# Designing a nanobody against a Dabb family protein

The target is a Dabb family protein from Bacillaceae, or possibly one domain of it, and the binder is a 115-residue nanobody.

Target sequence: MVEHLTFINFGNEEIEDKKVDLIDKIKAFNNHIPGVIDAQAGENFKEGFDFGISIRFKDKKSFEEYIPHPKHQEVASLLREMEMSDFTVVDFEF

Starting nanobody: QVQLVESGGALVQPGGSLRLSCAASGFTLSGNEMRWYRQAPGKEREWVAGMLYEYDVTSYEDSVKGRFTISRDDARNTVYLQMNSLKPEDTAVYYCNVLSRGNYWGQGTQVTVSS

Every structure here is modelled, and any verdict on binding is a prediction drawn from scoring the model, not a measurement. Residues are numbered sequentially along each chain rather than by an antibody scheme.

The starting design sits mainly on its CDR2 loop. Its Glu54 hydrogen-bonds to the target's His4, Tyr66 and His72, and its Tyr55 lies along a target helix. Its Leu52 and Val57 both meet target Met84. Its Glu33 in CDR1, Trp47 in the framework and Leu99 in CDR3 rest on the target strand running from Ser85 to Val89.

Each variant is built from the incumbent, the best design so far, and compared with it. All edits are to the nanobody.

## CDR2 and CDR3 against helix and strand

Problem: What does Leu52Gln/Tyr55Ser, in CDR2, do to the starting design?

Solution: The modelled interface deteriorates sharply. Leu52 packs on target Met84 and Phe87, while Tyr55 covers target His72, Ala76 and Leu79 and makes a backbone hydrogen bond to Arg80. The variant has no reliable placement. Polar replacements probably suit these largely nonpolar patches poorly, though the two effects cannot be separated.

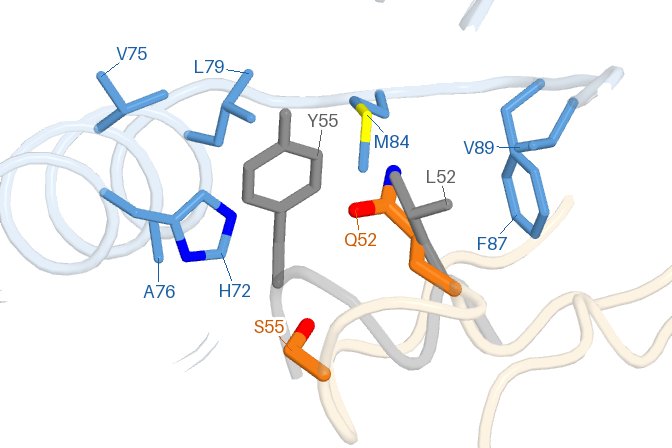
Leu52Gln/Tyr55Ser laid onto the earlier pose near target Leu79, Met84 and Phe87, with old side chains gray, new ones orange and target residues blue. Dashes in these pictures mark polar contacts in a single prediction; the description keeps to bonds found in a majority of the models.

Problem: How does Leu52Lys/Tyr55Gly fare at the same positions?

Solution: It is far inferior by the score, and its position on the target is uncertain. Lysine would bring a charge to target Met84 and Phe87, and glycine leaves no side chain to cover the helix. Either could be responsible.

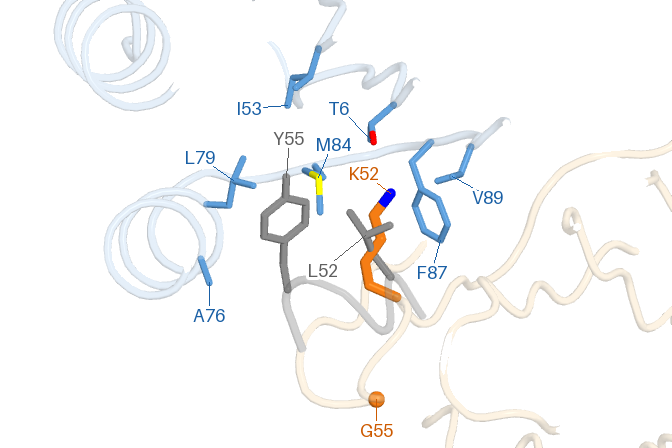
Leu52Lys/Tyr55Gly overlaid on the earlier pose, with target Ala76, Leu79, Met84 and Phe87.

Problem: What follows from Val57Met, further along CDR2?

Solution: The modelled interface deteriorates. Valine rests against target Arg80 and Met84, whereas the methionine variant cannot be placed with confidence. Both side chains are nonpolar, so the extra length may be the trouble.

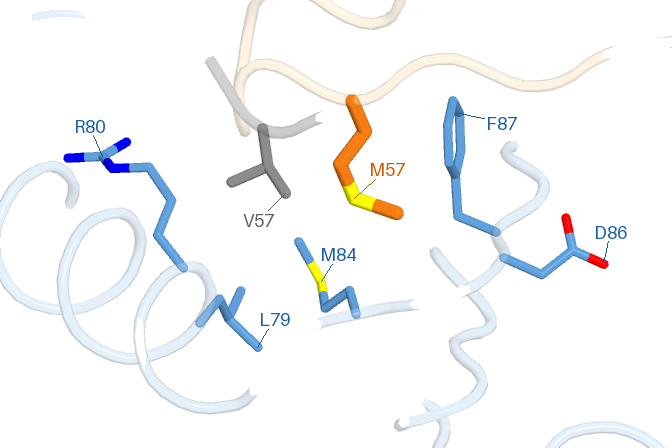
Val57Met beside target Leu79, Arg80 and Met84.

Problem: What happens with Leu52Pro alone?

Solution: By the score, this variant is much inferior. Leucine's packing on target Met84 and Phe87 gives way to an unresolved binding mode. Proline has less reach and constrains the backbone, so it may distort CDR2 as well as uncover the patch.

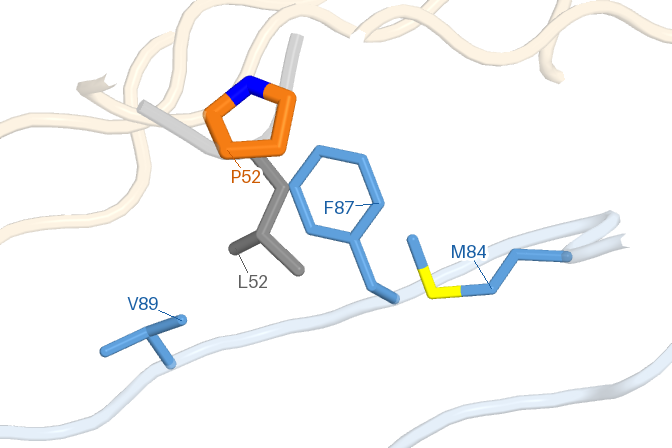
Leu52Pro superimposed on the earlier pose, near target Met84, Phe87 and Val89.

Problem: Does Leu99Val, in CDR3, make a difference?

Solution: The score is essentially unchanged, and Leu99 stays. Leucine touches target Thr88, while valine touches the neighbouring Val89. One modest contact appears to substitute for another.

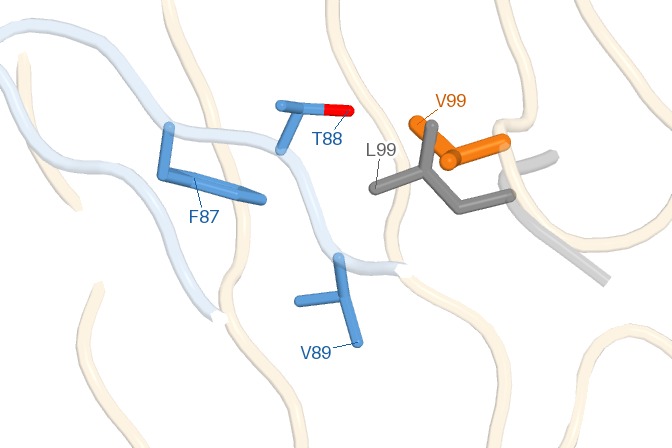
Leu99Val with target Phe87, Thr88 and Val89.

Problem: How does the CDR2 pair Tyr55Asp/Asp56Glu compare?

Solution: The modelled interface deteriorates badly, leaving no dependable pose. Asp56 only grazes target Arg80, whereas Tyr55 has a broad footing on the helix. Swapping that ring for a small acid is the likelier cause, but this pair cannot establish it.

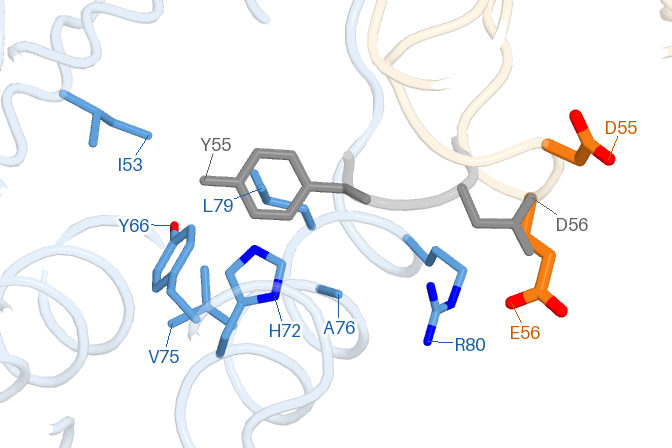
Tyr55Asp/Asp56Glu placed on the earlier pose, with target His72, Ala76, Leu79 and Arg80.

## CDR1 and CDR2 around target Ile67 and Phe87

Problem: What comes of Glu33Asp/Tyr53Trp, one edit each in CDR1 and CDR2?

Solution: The modelled interface improves, and this variant becomes the incumbent. Glu33 packs on target Val89, while the shorter Asp33 meets Phe87 instead. Tyr53 has no consistent partner, but the larger tryptophan reaches target Ile67, plausibly burying more nonpolar surface. The nanobody's Glu54 also gains packing on target Tyr66. This comparison cannot divide the credit between the edits.

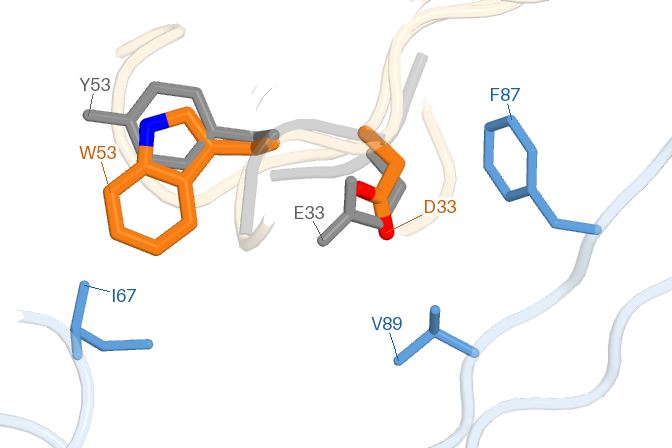
Glu33Asp/Tyr53Trp with target Ile67, Phe87 and Val89.

Problem: How does the new incumbent respond to Leu52Val/Trp53Tyr?

Solution: The variant is inferior by a wide margin, with no trustworthy pose. The edits shorten the side chain on target Met84 and Phe87 and remove the tryptophan from Ile67. The starting design docks with Tyr53, which casts suspicion on valine, although neither edit is isolated here.

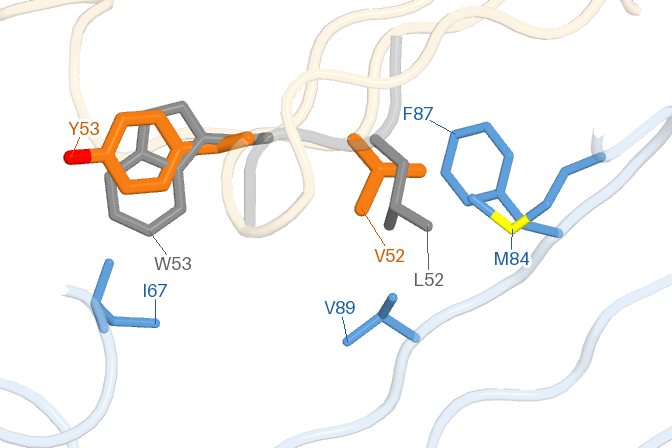
Leu52Val/Trp53Tyr near target Ile67, Met84 and Phe87.

Problem: What is the effect of Tyr55Glu on its own?

Solution: The modelled interface deteriorates severely. In the incumbent, the ring packs on target His72, Val75, Ala76 and Leu79, while the glutamate variant finds no convincing placement. This mostly nonpolar surface probably cannot repay the cost of stripping water from a carboxylate.

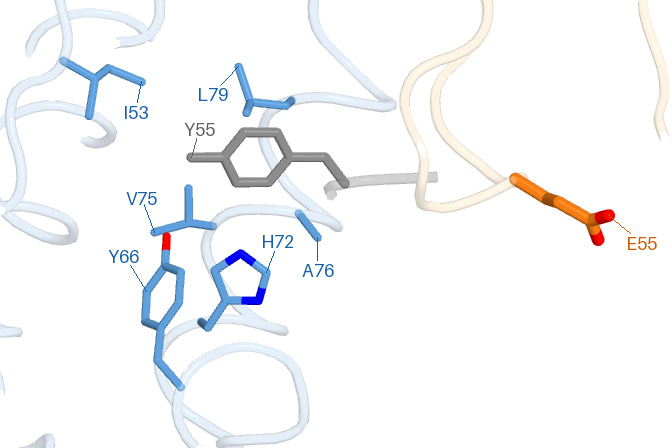
Tyr55Glu laid over the earlier pose, with target His72, Val75, Ala76 and Leu79.

Problem: Where does Val57Ala leave the design?

Solution: It is superior by the score and takes over as the incumbent. Valine presses on target Leu79, Arg80 and Met84, whereas alanine only brushes the last two. Elsewhere, the nanobody's Ser59 gains packing on target Ser85 and Phe87, and its Tyr60 forms a backbone-to-backbone hydrogen bond with target Met84. Less bulk seems to let this segment settle against the target, which also fits the setback with methionine.

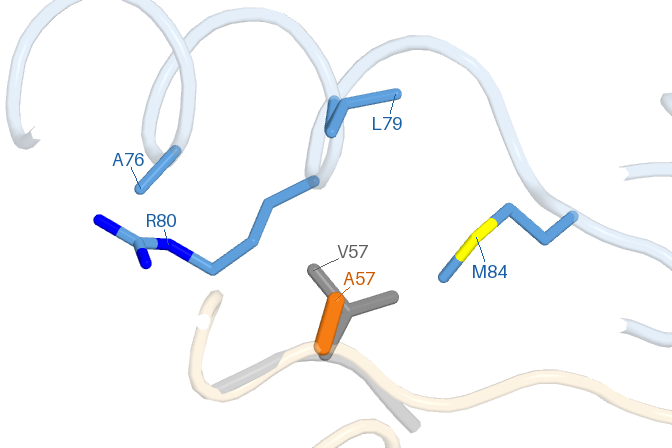
Val57Ala beside target Leu79, Arg80 and Met84.

## The target's polar cluster and strand edge

Problem: What does Glu54Met do in CDR2?

Solution: The score marks it as far inferior. Glutamate hydrogen-bonds to target His4, Tyr66 and His72. Methionine still packs on these and Ile67, and adds Phe63, but keeps only a backbone hydrogen bond to His72. The nanobody's Tyr55 picks up a hydrogen bond to target His4, while its Tyr60 loses the one to Met84. Added packing apparently cannot replace a carboxylate among these polar side chains.

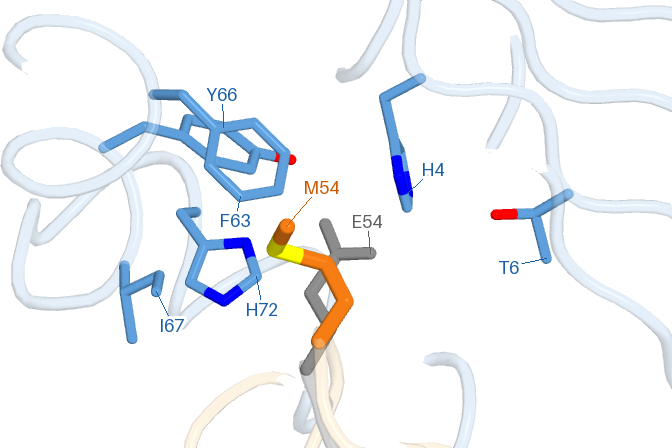
Glu54Met among target His4, Phe63, Tyr66, Ile67 and His72.

Problem: How does Met34Ser, in CDR1, compare with the incumbent?

Solution: The modelled interface deteriorates. Either residue makes only glancing contact with target Phe87, so direct contacts do not explain this. The nanobody's Arg35 gains packing on Phe87, but its Ser59 loses that contact and its Tyr60 loses the backbone bond to target Met84. Position 34 usually points into a nanobody's core, so serine may weaken the support beneath the loops.

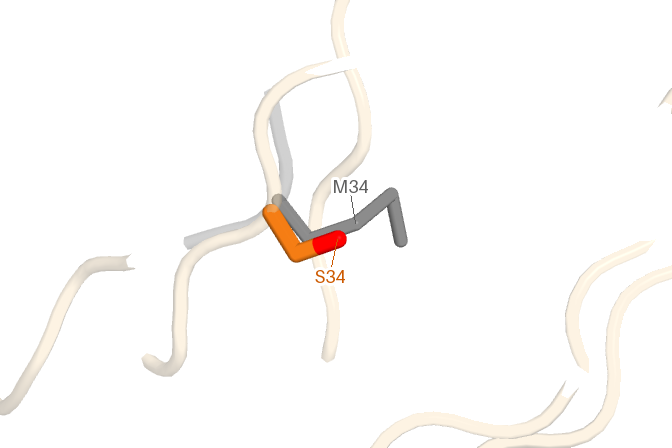
Met34Ser, with no target residue near enough to be drawn.

Problem: What happens when Asp33Glu restores the original CDR1 residue?

Solution: This variant is inferior by the score. Glutamate touches target Val89 as well as the Phe87 that aspartate meets, yet the backbone bond between nanobody Tyr60 and target Met84 disappears. The longer side chain may hold the strand slightly away. This single edit supports Asp33 in the present design, without showing what Trp53 contributes.

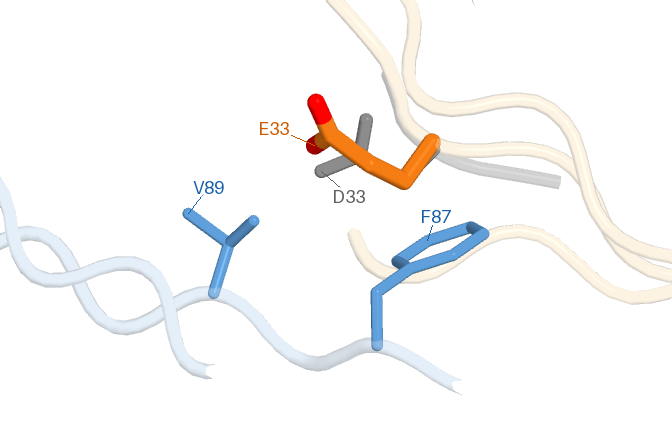
Asp33Glu next to target Phe87 and Val89.

Problem: What does Ser59Ala bring to CDR2?

Solution: The modelled interface improves, making this the incumbent. Serine and alanine both pack on target Met84, Ser85 and Phe87, so no new contact accounts for the gain. A methyl group may be easier to bury there than a hydroxyl.

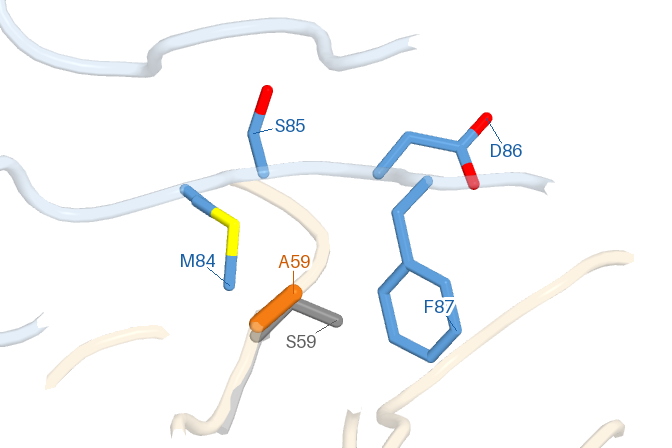
Ser59Ala against target Met84, Ser85, Asp86 and Phe87.

Problem: How does Trp53Tyr/Ala59Asn fare?

Solution: It is greatly inferior by the score and cannot be docked reliably. The edits take tryptophan off target Ile67 and put a larger, polar amide where alanine meets Met84, Ser85 and Phe87. Crowding at the strand is plausible, but both edits may contribute.

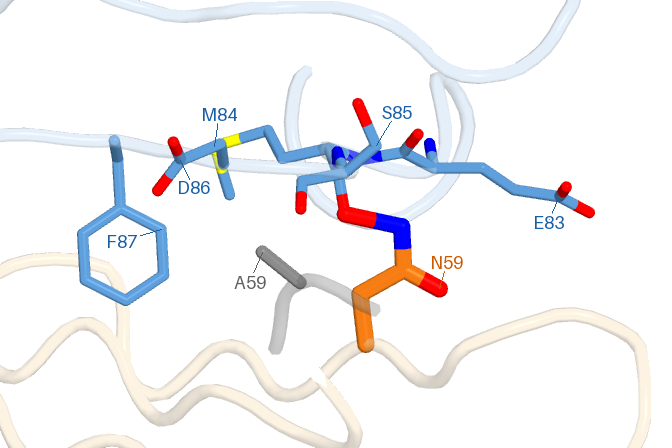
The Ala59Asn edit of this variant, with target Met84, Ser85 and Phe87.

## CDR2 along the target helix and Met84

Problem: What is the result of Tyr55Phe?

Solution: The modelled interface holds about level, and Tyr55 is retained. Phenylalanine keeps the packing on target His72, Val75, Ala76 and Leu79, along with the backbone hydrogen bond to Arg80. The ring seems to do the work, with little help from the hydroxyl.

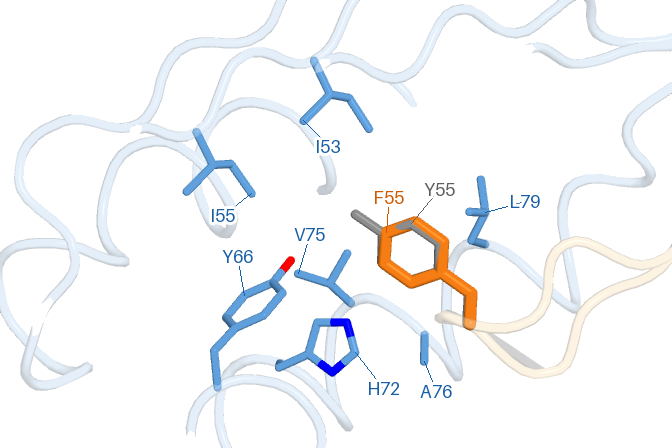
Tyr55Phe against target His72, Val75, Ala76 and Leu79.

Problem: What do the CDR2 edits Gly50Lys/Tyr55Asn do together?

Solution: The modelled interface deteriorates steeply, and no clear pose emerges. Gly50 lies just within reach of target Phe87, where a lysine could be cramped, and asparagine cannot cover the helix as Tyr55 does. Their separate costs are unknown.

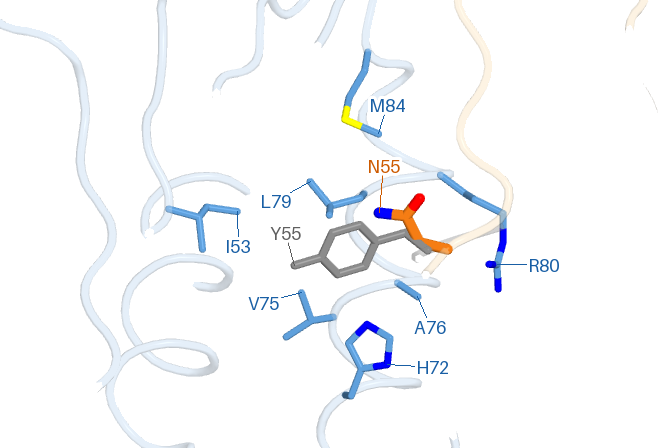
The Tyr55Asn edit of this variant, with target His72, Val75, Ala76 and Leu79.

Problem: Does Thr58Met, also in CDR2, shift the comparison?

Solution: The score hardly moves, so the incumbent keeps Thr58. Both residues merely skim target Met84. The side chain probably points away from the interface, where extra length matters little.

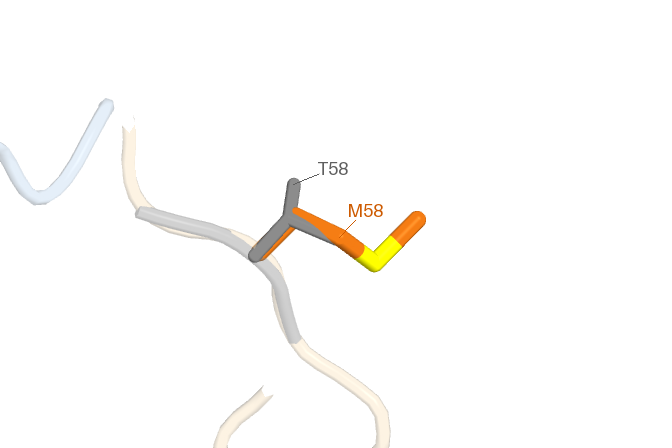
Thr58Met, with no target residue in drawing range.

Problem: How does a positive charge fare in Tyr55Lys?

Solution: The variant is far inferior by the score. Tyrosine's contacts with target His72, Val75, Ala76 and Leu79 give way to an uncertain placement. Since glutamate fares similarly and phenylalanine is tolerated, the patch appears to want an uncharged ring.

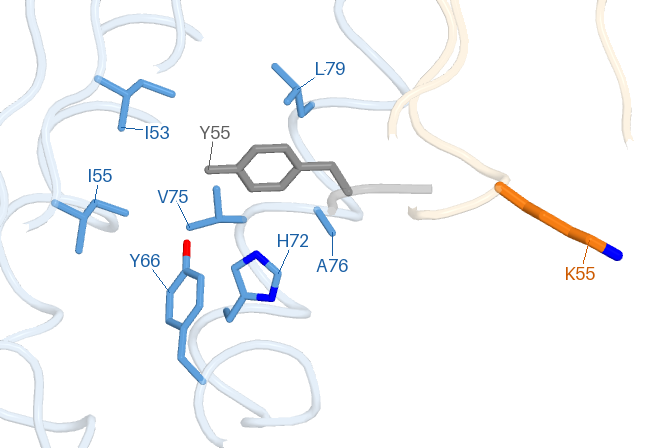
Tyr55Lys set onto the earlier pose, with target His72, Val75, Ala76 and Leu79.

## The whole interface

The best design carries Glu33Asp/Tyr53Trp/Val57Ala/Ser59Ala. It is far superior to the start by the score, although its predicted interface is only moderately confident.

Final nanobody: QVQLVESGGALVQPGGSLRLSCAASGFTLSGNDMRWYRQAPGKEREWVAGMLWEYDATAYEDSVKGRFTISRDDARNTVYLQMNSLKPEDTAVYYCNVLSRGNYWGQGTQVTVSS

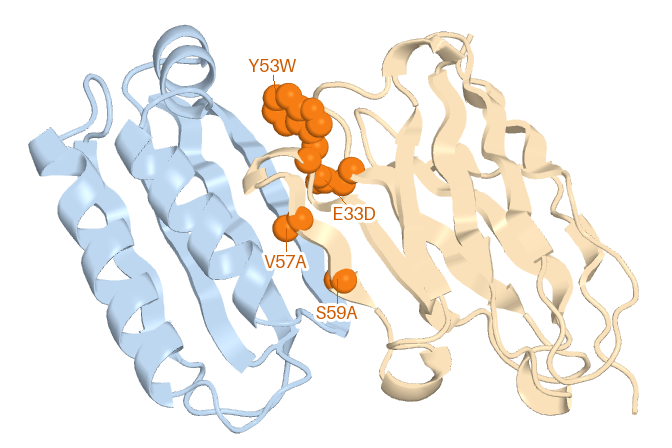
The final complex, with the target pale blue, the nanobody pale orange and side chains that differ from the start as orange spheres.

The predictions favor a binder whose CDR2 matches three neighbouring surfaces. The target's His4, Tyr66 and His72 call for a hydrogen-bond acceptor, supplied by Glu54. The helix face from His72 to Leu79 calls for an aromatic ring at binder position 55, either tyrosine or phenylalanine. Target Met84 and Phe87 suit the nonpolar Leu52, which none of the tested replacements matches. The binder's Trp53 adds contact with target Ile67, though its benefit is never isolated.

Around the target's Met84 and the strand that follows, the models prefer small side chains: Asp33, Ala57 and Ala59 on the binder. These accompany a backbone hydrogen bond from its Tyr60 to Met84, while its Trp47 stays on target Ser85 and Asp86. Binder positions 58 and 99 tolerate the one edit tried at each.

The predictions argue against a charge or loss of the ring at binder position 55, proline at 52, methionine in place of Glu54, serine in place of Met34, and longer side chains at 33 and 57, even where a longer side chain touches more of the target.